Reshaping an antibody against chorismate mutase

Our target is chorismate mutase from Rhodospirillaceae, the enzyme that converts chorismate to prephenate. The site is mostly helical, with a short loop stretch, and mixes hydrophobic and charged side chains. Nobody has measured binding here: every structure and outcome is a computed prediction.

The target sequence: MTRPNTVSSYPAAKTARRCADMSEIRTEIDRLDRLIVPLLAERLNYVGQAAAYKPNRAEVVVHWRIEDVVTKVRALAVTENADPDTVERIYRGLIDASIAWEGRNYDRTRNDHR

The starting antibody Fv: VH: QVQLQESGPGLVKPSETLSLTCTVSGGSISSRDYGWGWIRQPPGKGLEWIGSIYHDGRTFYNPSLKSRVTISVDTSKNQFSLKMNSMTAADTAVYYCARLGFVPSDSYPFYASEFFDYWGQGTLVTVSS VL: QSALTQPPSVSGAPGQRVAISCTGSSAIFEVIGSFHWYQQLPRTAPKLLIYGDSKRPSGVPDRFSGSQSGTSASLVITGLQPEDEADYFCQSDYISYSPYVFGTGTKVTVL

Predicted complex (target, then binder):
């Protein structure tokens, strides 16, 4: 099967190689998923641990702090030759899921003190 | 107690820039406890947030308006201002300034839930030739 | 779409109870913050009525109460009075992406 020469108009990411076929592409994505999922699991554990603590006023996350995180993530995406709009969408989803997870752990913590 | 008052022209021609000022009295615009926002309401319709500015000068805008909105603060006059470029008839509305407060969200206590506790009386801005 | 939907109108006689719902629409993101409520009397600015789901600012009568369940909130007015005839708006934020979302508004009519 010939390699499509017109598949991508994006710059290559700094750490990615050019693949010759879909089998190679699937192999690289599977490898990356094996790296990403453990990092997500670790991150979610810290988010879950935070549910046991009471924030003071200085620790409460106002909306502009979330926007600061998104701004940093977009800048990092540009540095890594990734589309910042796509990376932002992923990260806002990650933030949303993490907050929902934290809320479930907050409820569980209150219930475990019966 | 804190009071807010909008000032500026009531009539703007299409394609021109709206410029409004909100004067704050009974409190400091530099307070770390609060932000300051602009909200508008077309006649007979609902409320639309335009943008906010925080005590440290950070701004955040409604994405649908961001390309033509600028909010700024003048601490020496205890005022904050709105500029909105390229006005059209669809921008005809009552424009309010308001103070932005926050509390921890009940379900997500590490995250703020933000609200507008004091409002100006509003100023009608009509966009017409 | 990130929206807060309210019934267009509700009505009640003096002394009765009315309830106003505020419901977040289905969206990619599931997390929604606390709900706030504003009263807007005819030809006046909005006034904060309820914040943080259920808290009343000083000067707001206790016949106004708020509650939240999931992505929905309710404002309840008991002992309805003629001066309660107004528009009522909820407001919240989709914490991860969209602050300051206002509801569609509800007109309360006192019969």

Numbering runs sequentially along each chain. I label antibody residues VH or VL, and unlabelled ones are the target's. At the outset, CDR-H3 lies along the target loop around Val61, CDR-H2 meets His63 and Trp64, and VL faces the helix bearing Asp96 and Ile99.

We begin with VH D33E/Y108H/F110Y plus VL Y97W. The way I see it, this is a predicted loss for binding. VH Glu33 drops the salt bridge to Arg57, VH His108 keeps Ile99 but loses Gly103, and VH Tyr110 gives up Tyr53 while gaining a backbone hydrogen bond to Glu102. VL Trp97 reaches more of the target, yet no mutation can be judged separately.

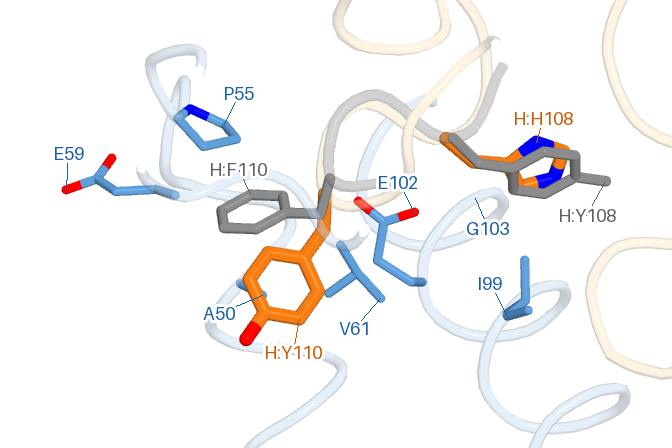
VH F110Y and Y108H near Pro55, Val61 and Ile99, with old side chains gray, new ones orange and target residues blue. In every panel, a dashed line is a polar contact in that particular model; some don't hold up in repeat predictions, and the text doesn't count them.

Next comes VL S96A, in CDR-L3. Our calculations indicate that it favors complex formation, so it becomes the running best. Like serine, alanine hydrogen-bonds to Arg92 through its backbone and rests against Ile95 and Asp96. The unchanged contacts don't explain the gain, though a methyl group may suit Ile95 better than a hydroxyl does.

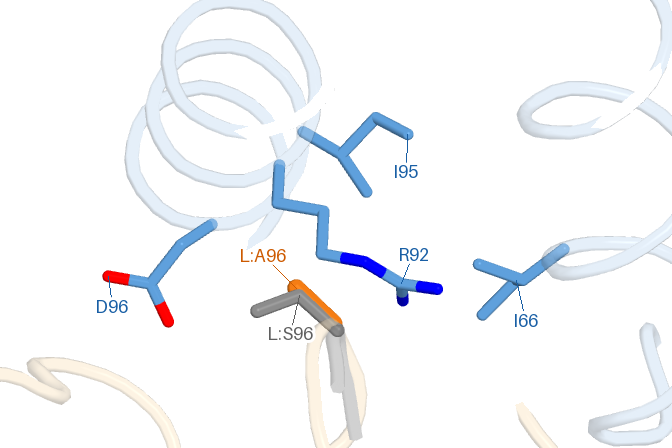
VL S96A beside Arg92, Ile95 and Asp96.

Now take VH F60L, in CDR-H2. Per the model, binding moves neither up nor down, and the running best stands. Leucine covers His63 and Glu67 as phenylalanine does, suggesting that an aromatic ring is dispensable here.

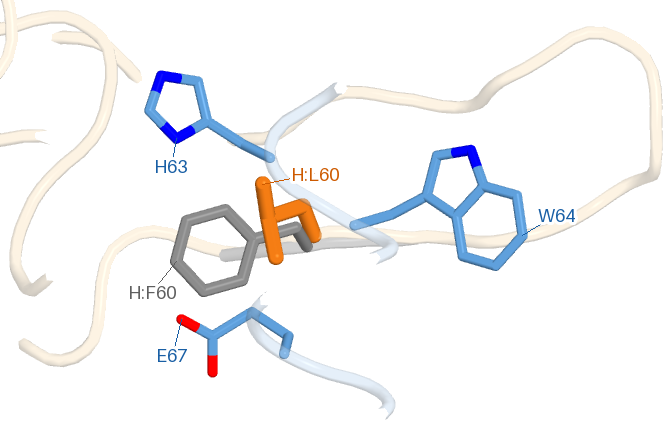
VH F60L with His63, Trp64 and Glu67.

For VL V31H, in CDR-L1, the predicted effect is strongly unfavorable. Valine nestles against Asp96, Ile99 and Ala100. Histidine hydrogen-bonds to Asp96 through its side chain but loses Ile99, and neighboring VL Glu30 loses Ala100 and its salt bridge to Arg104. I infer that a polar ring fits this spot less well than a compact hydrophobe.

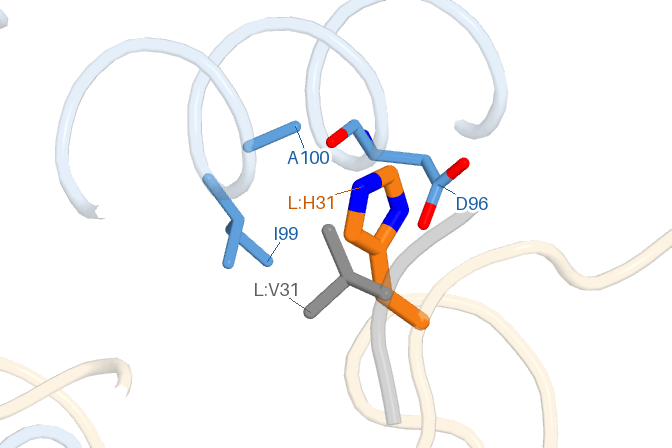
VL V31H alongside Asp96, Ile99 and Ala100.

Back in CDR-H2, I read VH Y54V as a computed loss for binding. Both residues touch Trp64, so the contacts offer no clear cause. Valine's branched shape may meet the indole less snugly.

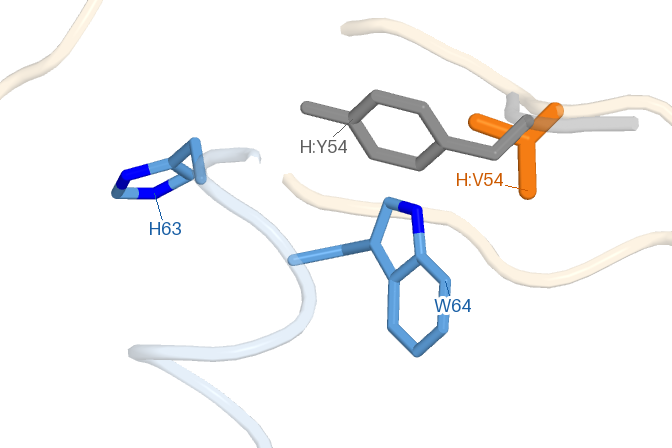
VH Y54V near His63 and Trp64.

With VH S107L/Y108F plus VL F29K, our calculations indicate that complex formation is heavily disfavored. Beforehand, VH Tyr108 lies against Ile99 and Gly103, while VH Ser107 and VL Phe29 only graze the target. Afterwards the antibody cannot be placed reliably, so there are no new contacts to interpret.

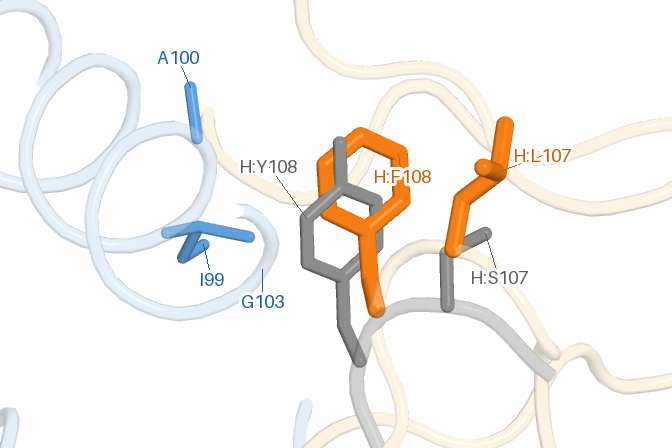
VH Y108F and S107L, shown with Ile99, Ala100 and Gly103.

After VH F60T/S107L/Y111E plus VL A96M, modelled binding moves downward. VH Tyr111 normally spans Val61 and Ile99; glutamate loses Val61 and brings a negative charge close to Glu102, a plausible penalty. VH Thr60 trades Glu67 for Trp64, VH Leu107 stays peripheral, and VL Met96 keeps alanine's contacts. Any of the four could contribute.

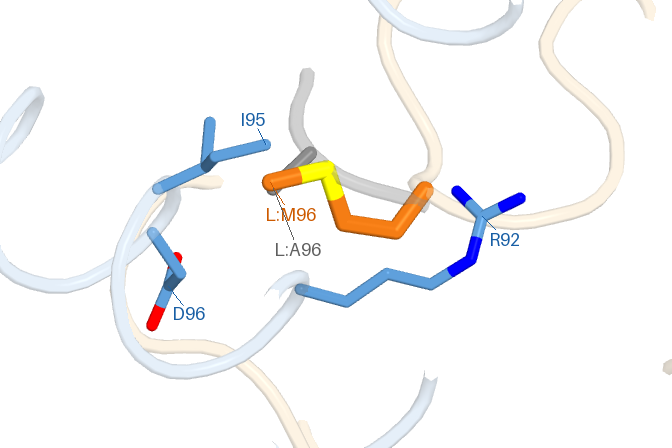
VL A96M next to Arg92, Ile95 and Asp96.

For VH R58K/Y108F/F110L plus VL Y97F, the computed effect on binding is neutral. VH Lys58 lacks the salt bridge to Asp68, and VL Phe97 cannot hydrogen-bond to the Gly93 backbone. VH Phe108 keeps tyrosine's contacts. VH Leu110 leaves Tyr53 and Pro55 but retains Ala50 and the backbone bond with Val61. New contacts, including VH Pro109 against Ala51 and Glu102, may compensate. We keep the running best.

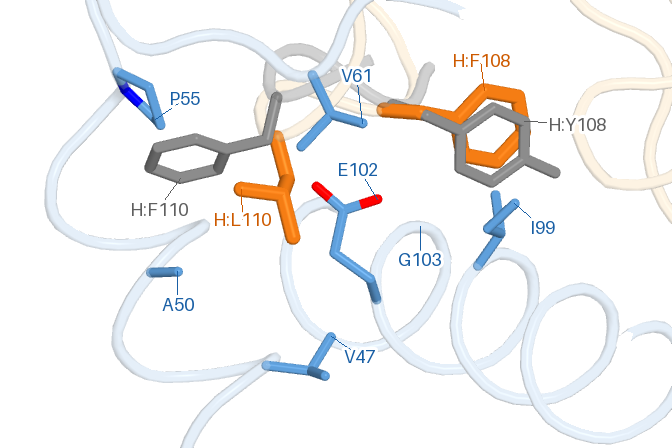
VH F110L and Y108F among Ala50, Pro55, Val61 and Ile99.

Then there is VH F60R, which I see as a predicted loss for binding. Arginine adds a hydrogen bond to His63 and a salt bridge to Glu67, but elsewhere VH Asp33 and VH Phe102 lose their backbone bonds to Arg57. Perhaps accommodating the charge shifts the antibody, costing more than the new pair returns.

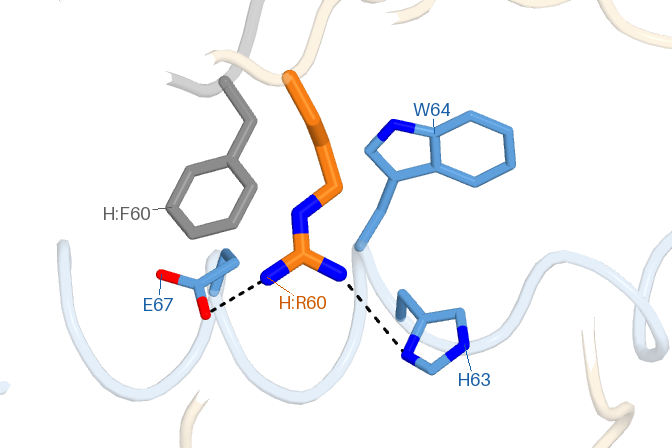
VH F60R facing His63, Trp64 and Glu67.

Nearby, VH R58I comes out of our calculations as neutral toward complex formation, and it is not carried forward. Isoleucine keeps arginine's contact with Trp64 and forfeits the Asp68 salt bridge. As the lysine variant hinted, that bridge seems to be worth little.

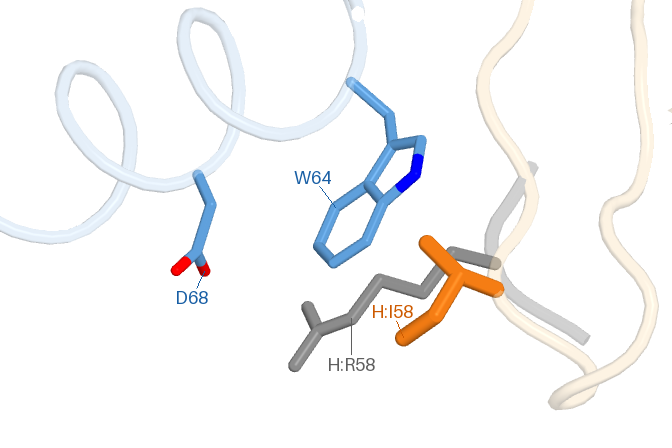
VH R58I with Trp64 and Asp68.

Consider VH Y54P/F60L/G101W/F115Y. Per the model, binding moves upward, and all four enter the running best. In CDR-H3, VH Trp101 lies against Arg57, where glycine made no steady contact; an indole is a natural partner for arginine. VH Pro54 keeps Trp64, VH Leu60 exchanges His63 for Trp64, and VH Tyr115 has no stable target contact. VH Asp56 gains a salt bridge to Arg65 as VH Asp33 loses its own to Arg57. The tryptophan is an appealing explanation, but it is not isolated.

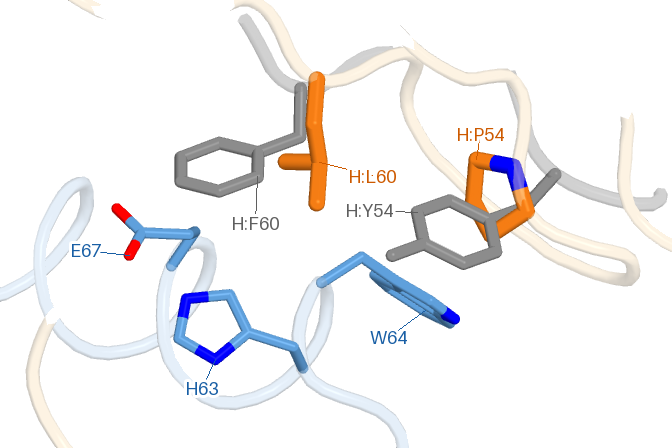
VH F60L and Y54P around His63, Trp64 and Glu67.

For VH Y108F plus VL F29K/G33S, the predicted effect is favorable, and this variant becomes the running best. VH Phe108 still covers Ile99 and Gly103, VL Lys29 only brushes Asp96, and VL Ser33 makes no lasting contact. VL Glu30 even loses Ala100 and Arg104, so the contacts leave the gain unexplained. Two of these mutations appeared earlier with VH S107L, which casts suspicion on that leucine, although the background also differs.

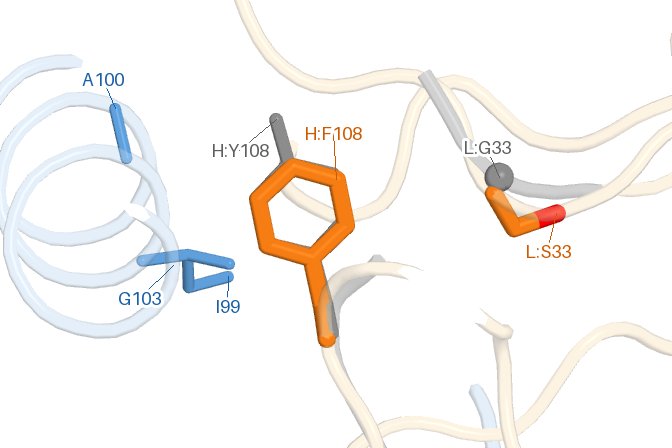
VH Y108F and VL G33S, shown with Ile99, Ala100 and Gly103.

Turning to VH D56Q/Y111L plus VL I28F, I see a large modelled loss for binding. VH Gln56 gives up aspartate's hydrogen bond to Trp64 and salt bridge to Arg65. VH Leu111 touches Val62 instead of spanning Val61 and Ile99, while VL Phe28, previously out of contact, skims Asp96. VH Pro54 and VH Trp101 also lose their partners, suggesting that the disruption spreads.

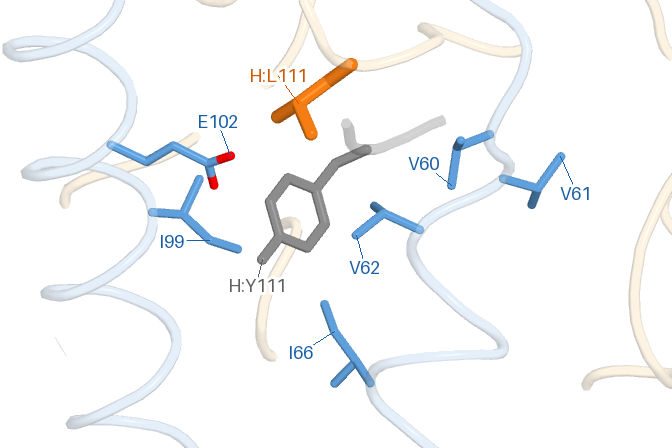
VH Y111L amid Val61, Val62, Ile66 and Ile99.

VH W101G/F108Y plus VL A96S restores three starting residues, and our calculations indicate that it strongly disfavors complex formation. VH Gly101 no longer reaches Arg57, and adjacent VH Phe102 loses Val60, Val62 and its backbone bond to Arg57. VH Tyr108 keeps the same partners, and VL Ser96 adds a hydrogen bond to the Arg92 backbone. The tryptophan may help seat CDR-H3, though the three reversals cannot be separated.

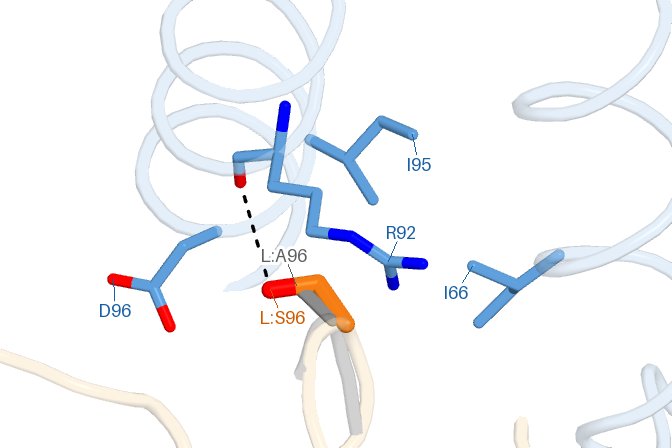
VL A96S with Arg92, Ile95 and Asp96.

The best design overall therefore carries VH Y54P/F60L/G101W/Y108F/F115Y and VL F29K/G33S/S96A. It is predicted to bind far better than the start, with a confidently modelled interface.

Its sequence: VH: QVQLQESGPGLVKPSETLSLTCTVSGGSISSRDYGWGWIRQPPGKGLEWIGSIPHDGRTLYNPSLKSRVTISVDTSKNQFSLKMNSMTAADTAVYYCARLWFVPSDSFPFYASEYFDYWGQGTLVTVSS VL: QSALTQPPSVSGAPGQRVAISCTGSSAIKEVISSFHWYQQLPRTAPKLLIYGDSKRPSGVPDRFSGSQSGTSASLVITGLQPEDEADYFCQSDYIAYSPYVFGTGTKVTVL

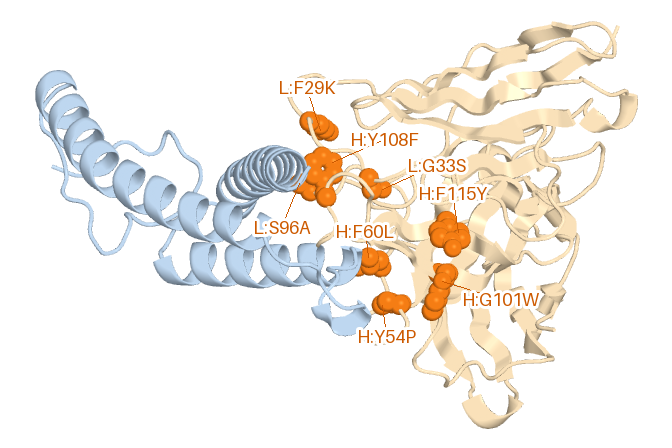
The whole final complex, target pale blue and antibody pale orange, with side chains that differ from the start as orange spheres.

So what does this target want? The predictions favor a hydrophobic, aromatic-rich CDR-H3, anchored to Val61 by the backbones of VH Phe110 and VH Ala112. VH Trp101 and VH Phe102 meet Arg57, VH Phe108 covers Ile99 and Gly103, and VH Tyr111 spans Val61 and Ile99, although these side-chain preferences rest on contacts and combined mutations. In CDR-H2, the favored arrangement has proline or tyrosine at VH 54 against Trp64, leucine or phenylalanine at VH 60, and VH Asp56 paired with Arg65; VH 58 is more forgiving. On the other side, small nonpolar VL Val31 and VL Ala96 suit the helix around Asp96.

The predictions argue against histidine at VL 31, valine at VH 54 and arginine at VH 60, and more tentatively against leucine at VH 107 or replacing VH Tyr111. Above all, they discourage trading well-fitted hydrophobic contact for an extra hydrogen bond or salt bridge.